The starting design is a 79-residue minibinder that lays four strands against the sulfur carrier protein ThiS from Gammaproteobacteria. All structures and outcomes here are computed predictions, with nothing measured at the bench.

Target sequence: MDIIVNGKPHKTNEKCTISQLLADLGMHATHIAVEVNMTVVSRSQHSQFVLSQHDRVEIIQAVGGG

Starting design: SRARQAHFNSGGKEFLFFVEEDENGKLLEAVKIKKDENKPTILVYAEAGDYENPREYLDAVKEEFPDIDFSKVEKELFQ

The predicted pose of the binder on its target:
């Protein structure tokens, strides 16, 4: 399945959730916001939100060094 | 739960404001993001227990960023 993550092409499994995507990218930051197609998906929904083909995903982290 | 957001501009910069509350009006999550053509960043993040409700979160964010115009957020999310 082909999606766009932070403006770049990304290939992922079918039925990939936001939580799986974050884990696959190694993104474990304390505070992360995720937009799918310009709409924020609340953190409580990350494990249930299934991505679709061609979804545009923006992963946004808090200000400050890692 | 109920989630809502607004995109708005202030001082030539673009922002996103997001809040989620439960059916009793208690804050579950909130985010203020500075949109940047290269990389958006979270400026203020809140989770359950940080603030009582979305109004308290917005009031705190306004105090921290007094130069940002939140009038669109007020009109669209708090009317």
């Amino acid at each position: 399945m082909d999606i766009i993550v932070n403006g770049k092409p990304h290939k992922t499994n079918e039925k990939c959730t936001i939580s799986q995507l974050l884990a696959d990218l190694g993104m474990h930051a304390t505070h992360i916001a995720v937009e799918v197609n310009m709409t924020v998906v609340s953190r409580s929904q990350h494990s249930q939100f299934v991505l679709s083909q061609h979804d545009r995903v923006e992963i946004i982290q808090a200000v400050g060094g890692g | 739960s109920r989630a809502r957001q607004a995109h708005f501009n202030s001082g030539g910069k673009e922002f996103l404001f997001f809040v989620e509350e439960d059916e009793n009006g208690k804050l579950l999550e909130a985010v203020k993001i500075k949109k940047d053509e290269n990389k958006p960043t979270i400026l203020v993040y809140a989770e359950a227990g940080d603030y009582e409700n979305p109004r308290e979160y917005l009031d705190a964010v306004k105090e921290e960023f007094p130069d940002i115009d939140f009038s669109k957020v007020e009109k669209e999310l708090f009317q």

On the binder's first strand, Gln5 hydrogen-bonds to the backbone of target Met38 and Val40 and rests on target Thr39. On the second, Leu16 and Phe18 cover target Val40. On the third, Glu29 meets target Arg43, Val31 sits on target Ala33, and Lys35 pairs with target Glu35. On the fourth, Pro40, Thr41 and Ile42 lie along target Ile60 to Val63, and Tyr45 leans on target His31.

Each candidate derives from the parent, the best design so far. Residues belong to the binder unless marked as the target's.

Candidate 1 combines p.Leu16Thr, p.Pro40Lys and p.Tyr57Phe. Leu16 touches target Val40 and Pro40 touches target Ile60, while Tyr57, in a helix, has no lasting contact. Introduced into this binder, the set is a predicted improvement for binding and becomes the parent. Lys40 keeps target Ile60 and adds a salt bridge to target Glu35, Thr16 only grazes the target, and Glu47 gains a hydrogen bond to target His31. Lysine plausibly suits this spot by offering both a hydrocarbon stem and a charged tip, though its effect is not isolated.

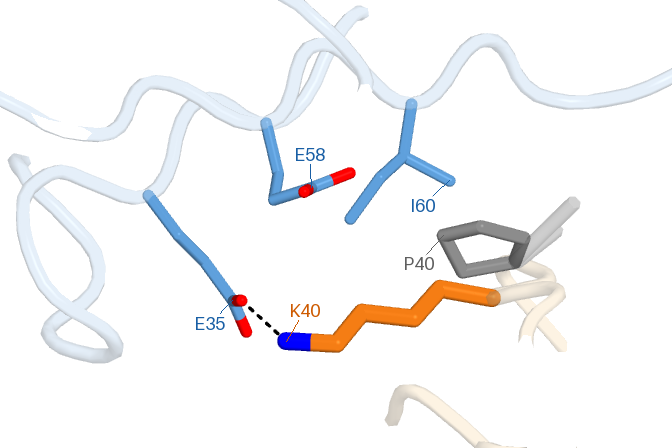
The p.Pro40Lys replacement, with the old side chain gray, the new one orange, and target Glu35, Glu58 and Ile60 blue. Throughout, dashed lines are the polar contacts of just the one model drawn; the discussion ignores those that don't recur across predictions.

Candidate 2 brings us to p.Glu29Gly and p.Lys40Met. Glu29 lies against target Arg43 and hydrogen-bonds to its backbone, and Lys40 bridges to target Glu35. The pair greatly hurts predicted binding. No reliable pose emerges, perhaps because two polar anchors disappear together.

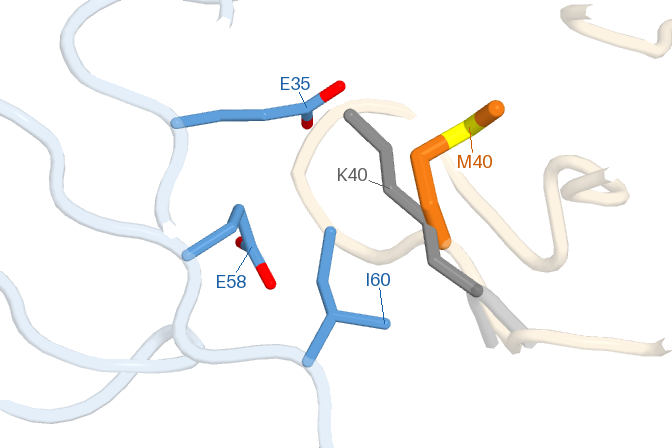
The p.Lys40Met replacement beside target Glu35, Glu58 and Ile60.

Candidate 3 carries p.Phe18Tyr, p.Glu29Asp and p.Lys40Tyr. Phe18 covers target Val40 and Ser42, Glu29 holds target Arg43, and Lys40 spans target Glu35 and Ile60. Following these replacements, the modelled complex shows severely impaired binding. Tyr18 keeps the same partners, Asp29 forms a salt bridge with target Arg43, and Tyr40 lies on target Glu58 and Ile60. The new contacts apparently cannot make up for the lost Lys40 bridge and the hydrogen bonds lost at positions 20 and 29.

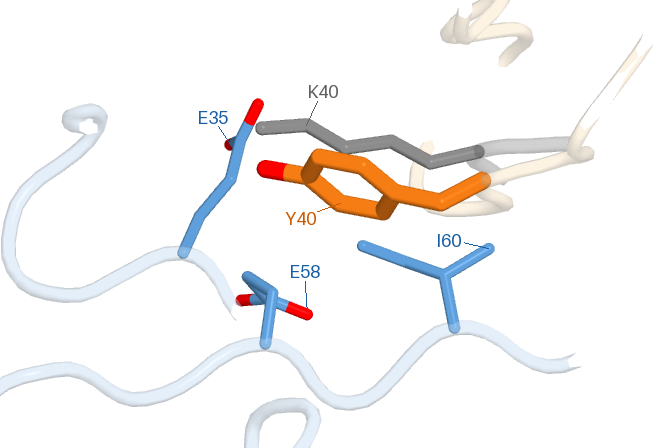
The p.Lys40Tyr replacement with target Glu35, Glu58 and Ile60.

Candidate 4 makes p.Phe18Val, p.Glu20Leu and p.Tyr45Phe. Phe18 rests on target Val40 and Ser42, Glu20 hydrogen-bonds to target Ser44, and Tyr45 touches target His31 while bonding to target Arg43. In this binder, the combination is a major predicted setback, and its placement becomes uncertain. Shrinking a packing residue while removing two hydrogen-bonding groups probably leaves too little to hold this region.

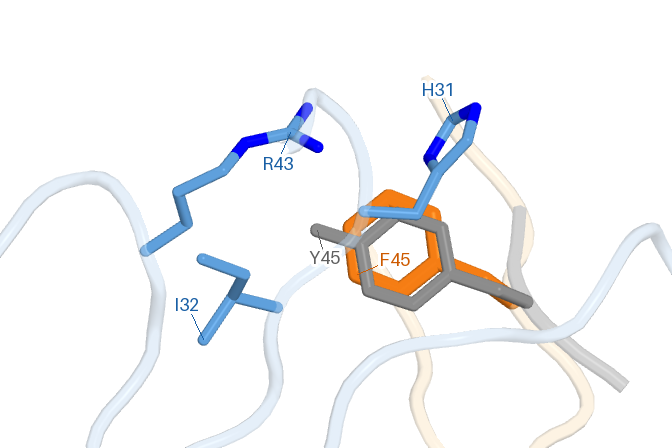
The p.Tyr45Phe replacement near target His31, Ile32 and Arg43.

For candidate 5, consider p.Glu20Gln, p.Lys40Gln and p.Thr41Val. Glu20 bonds to target Ser44, Lys40 engages target Glu35 and Ile60, and Thr41 brushes that isoleucine. Together they badly hurt predicted binding. Gln20 and Val41 preserve their predecessors' contacts, but Gln40 has no stable partner. Losing the lysine is therefore the likeliest cause.

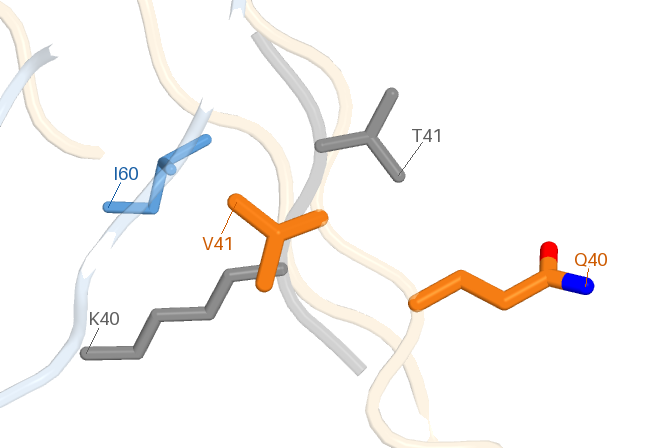
The p.Lys40Gln and p.Thr41Val replacements by target Ile60, with the old binder laid onto the new pose.

Candidate 6 joins p.Phe18Asn, p.Glu29Tyr and p.Ile42Tyr. Phe18 and Glu29 contact the stretch from target Val40 to Arg43, and Ile42 nestles among target Ala33, Ile60, Gln61 and Ala62. After these changes, the complex shows far weaker predicted binding and no dependable arrangement. Tyrosine may be too bulky for the Ile42 site, although either other replacement could also be responsible.

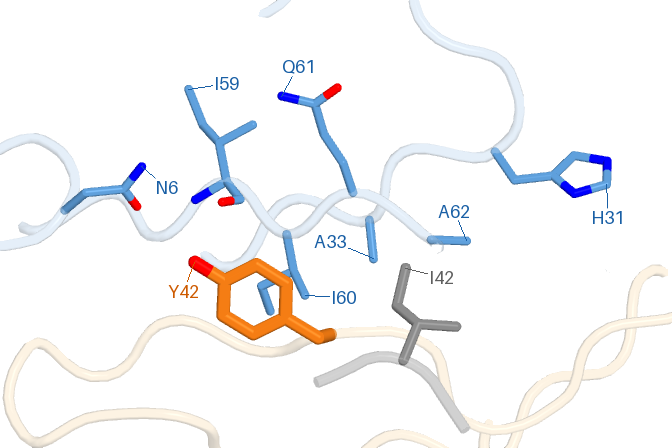
The p.Ile42Tyr replacement, laid onto the parent's pose, among target Asn6, His31, Ala33 and Ile59 to Ala62.

Candidate 7 has p.Gln5Ile, p.Ile42Asn and p.Glu47Gln. Gln5 bonds to the backbone of target Val40, Ile42 sits by target Ala33 and Ile60, and Glu47 bonds to target His31 and pairs with target Arg43. Introduced together, they are a large setback for computed binding. The pose is unresolved, but the likely costs are a lost hydrogen bond, a lost charge and a polar amide on a nonpolar patch.

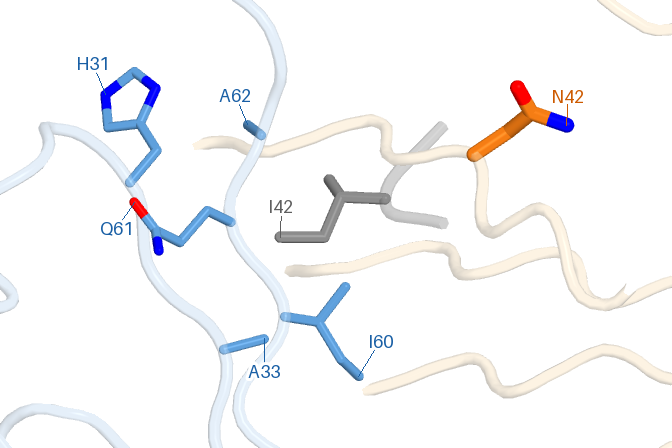
The p.Ile42Asn replacement, laid onto the parent's pose, with target His31, Ala33, Ile60, Gln61 and Ala62.

Candidate 8 turns to p.His7Ile and p.Lys13Ile. His7 skims target Met38, and Lys13 has no regular partner. The pair hurts predicted binding. Ile7 and Ile13 engage no more than the old residues, but amid other shifts Lys40 loses its bridge to target Glu35 and Glu20 its bond to target Ser44. The harm thus seems indirect.

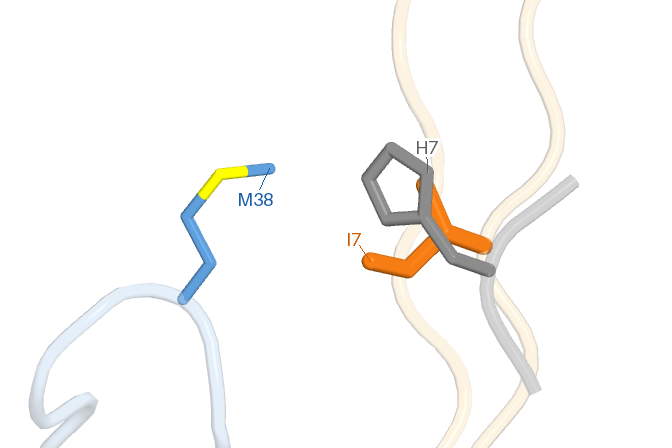
The p.His7Ile replacement next to target Met38.

Candidate 9 reverses two charges with p.Glu29Lys and p.Glu47Lys. Both glutamates contact target Arg43, and Glu47 also bonds to target His31. Following the reversal, the modelled complex shows greatly impaired binding, with no convincing placement. Repulsion between the lysines and the target's arginine is a reasonable explanation.

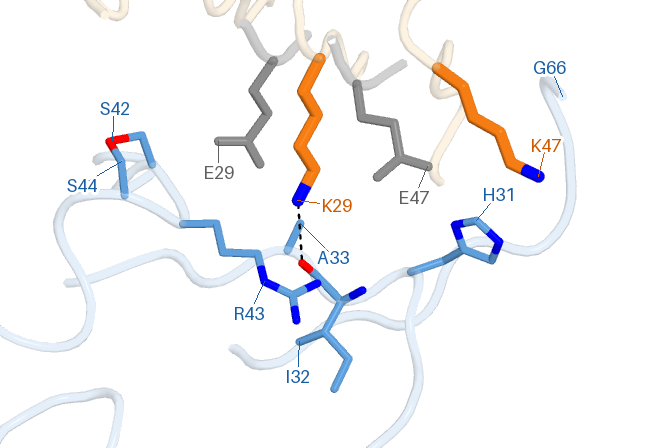
The p.Glu29Lys and p.Glu47Lys replacements amid target residues including His31, Ser42, Arg43 and Ser44.

Candidate 10 pairs p.Phe18Asn with p.Glu47Ile, changing the ring on target Val40 and Ser42 and the acid that engages target His31 and Arg43. In this parent, they are a severe predicted setback. Asn18 retains only target Val40, and Ile47 makes no persistent contact. Reduced packing and lost polar pairing probably both contribute.

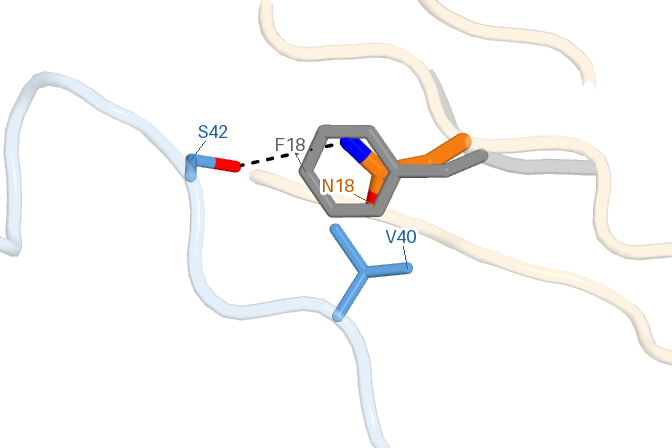
The p.Phe18Asn replacement beside target Val40 and Ser42.

In candidate 11, take p.Phe18Tyr, p.Val31Trp and p.Tyr45Phe. Phe18 covers target Val40 and Ser42, Val31 lightly touches target Ala33 and Val40, and Tyr45 meets target His31 and Arg43. The set sharply hurts predicted binding, and the binder cannot be placed with confidence. Tryptophan may crowd the interface, but the hydroxyl added at position 18 or removed at 45 could matter as much.

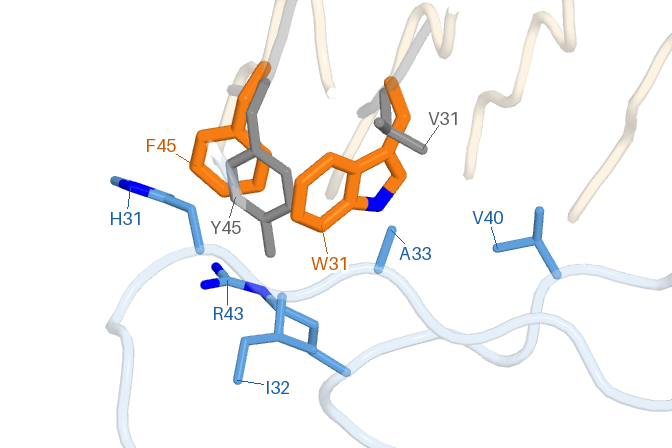
The p.Val31Trp and p.Tyr45Phe replacements with target His31, Ile32, Ala33, Val40 and Arg43.

Candidate 12 contains p.Ala3Ser, p.His7Met and p.Ala30Gly. Neither alanine has a lasting target contact, and His7 grazes target Met38. Following these replacements, the complex shows improved predicted binding, and this candidate becomes the parent. The new residues remain just as peripheral. Elsewhere, Glu20 gains a hydrogen bond to target Ser42, and Gln5 trades packing for a bond to the backbone of target Met38. A small adjustment of the strands is possible, but the contacts do not identify the cause.

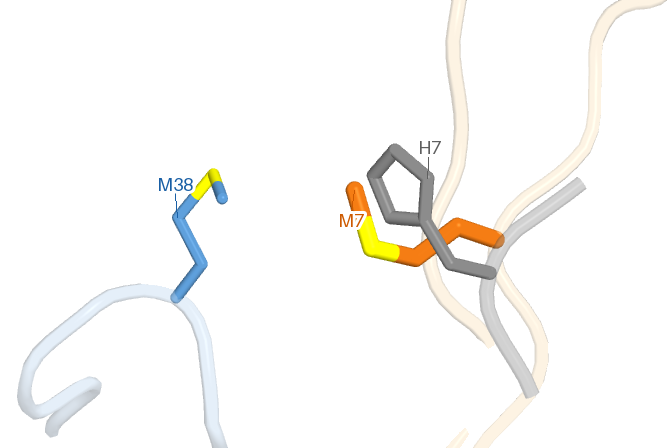
The p.His7Met replacement next to target Met38.

Candidate 13 applies p.Phe18Leu and p.Lys40Phe. Phe18 lies on target Val40 and Ser42, and Lys40 on target Glu35 and Ile60. Introduced into the new parent, the pair is a setback for predicted binding. Leu18 no longer reaches target Ser42, and Phe40 rests on target Glu58 and Ile60. Although Lys35 now bridges to target Glu35, this seems insufficient to offset the smaller side chain at position 18 and the missing charge at 40.

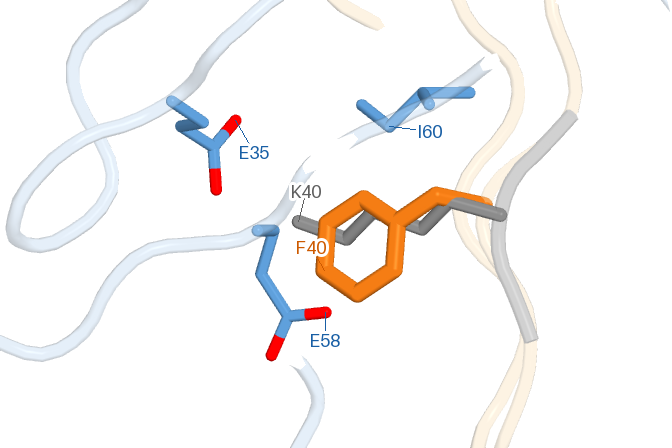
The p.Lys40Phe replacement with target Glu35, Glu58 and Ile60.

For candidate 14, look at p.Phe18Tyr, p.Thr41Arg and p.Tyr45Phe. Phe18 touches target Val40 and Ser42, Thr41 target Val63, and Tyr45 target His31. The combination greatly hurts computed binding. Yet all those contacts persist, and target Arg43 gains packing from Phe45 and salt bridges from Glu29 and Glu47. The contacts do not explain this result.

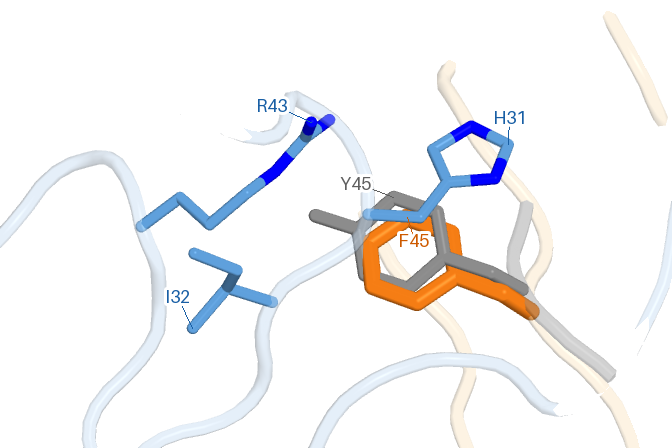
The p.Tyr45Phe replacement beside target His31, Ile32 and Arg43.

Candidate 15 makes p.Ala6Val, p.Asn9Glu and p.Pro54Ala, all at positions without a consistent target partner. Following them, the modelled complex shows essentially unchanged binding, so the parent stays. The new residues also stay out of regular contact, which probably explains the tolerance.

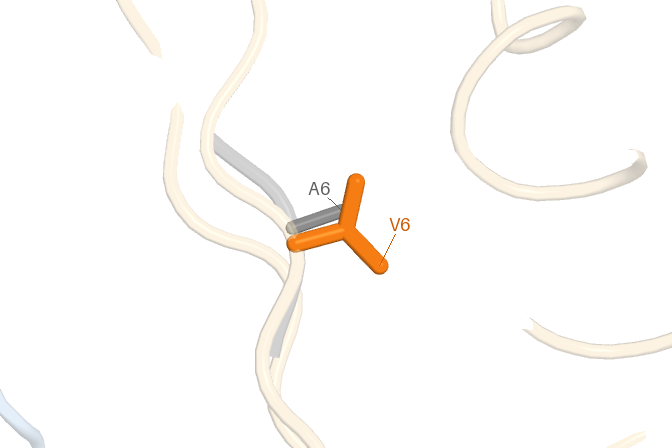
The p.Ala6Val replacement, with no target residue close enough to draw.

Candidate 16 combines p.Val31Ile and p.Lys32Leu on the third strand. Val31 only brushes target Ala33, and Lys32 has no stable contact. Introduced into this binder, the pair is a predicted improvement and is carried forward. Ile31 now packs against target Ala33, while Leu32 remains unengaged. Gln5 regains packing on target Thr39 and Val40 but gives up its bond to target Met38. Isoleucine's extra carbon plausibly fills a small gap, though Leu32 may help indirectly.

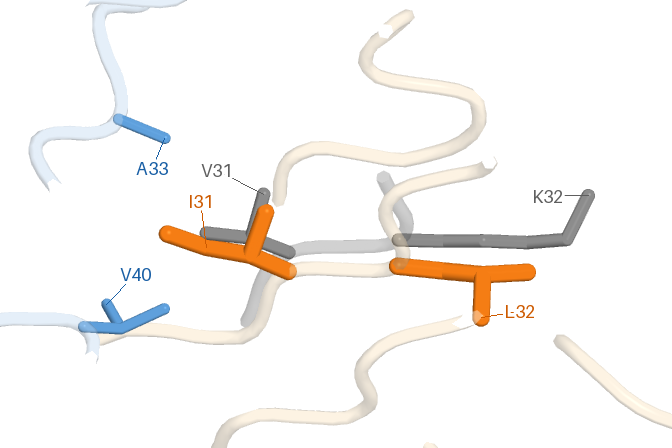
The p.Val31Ile and p.Lys32Leu replacements near target Ala33 and Val40.

Candidate 16 is the best design overall, with a confidently modelled interface and far better predicted binding than the start. It carries p.Ala3Ser, p.His7Met, p.Leu16Thr, p.Ala30Gly, p.Val31Ile, p.Lys32Leu, p.Pro40Lys and p.Tyr57Phe.

Final design: SRSRQAMFNSGGKEFTFFVEEDENGKLLEGILIKKDENKKTILVYAEAGDYENPREFLDAVKEEFPDIDFSKVEKELFQ

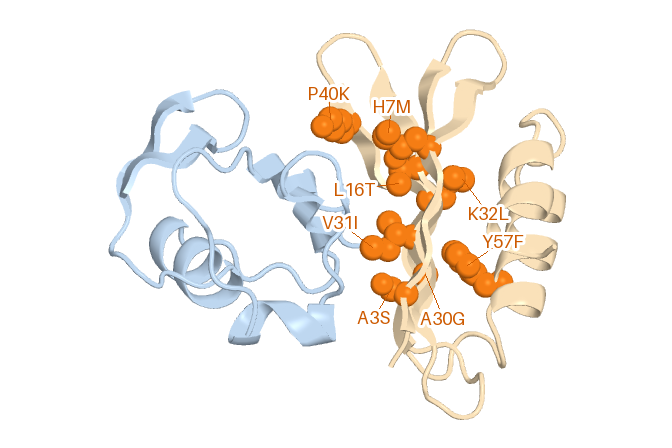
The whole final complex, with the target pale blue, the binder pale orange, and side chains that differ from the start as orange spheres.

The predictions favor a binder with compact hydrophobic side chains flanked by matched polar ones. Ile31 and Ile33 cover target Ala33 and Ile60 respectively, and Ile42 reaches both along with target Ile32, Gln61 and Ala62. Phenylalanine is preferred at position 18, over target Val40 and Ser42, and tyrosine at 45, against target His31. Positive side chains, Lys40 and Lys35, suit target Glu35. Glutamates suit the other polar patch, with Glu20 at target Ser42 and Ser44, Glu29 at target Arg43, and Glu47 at target His31. Gln5 supplies a hydrogen bond to the backbone of target Val40.

The predictions disfavor combinations that neutralize Lys40, put lysines by target Arg43, make position 42 polar, place bulky aromatics at 31 or 42, or alter Phe18 or Tyr45 even by a hydroxyl. Because every candidate changes several residues, each of these preferences remains an inference about its position.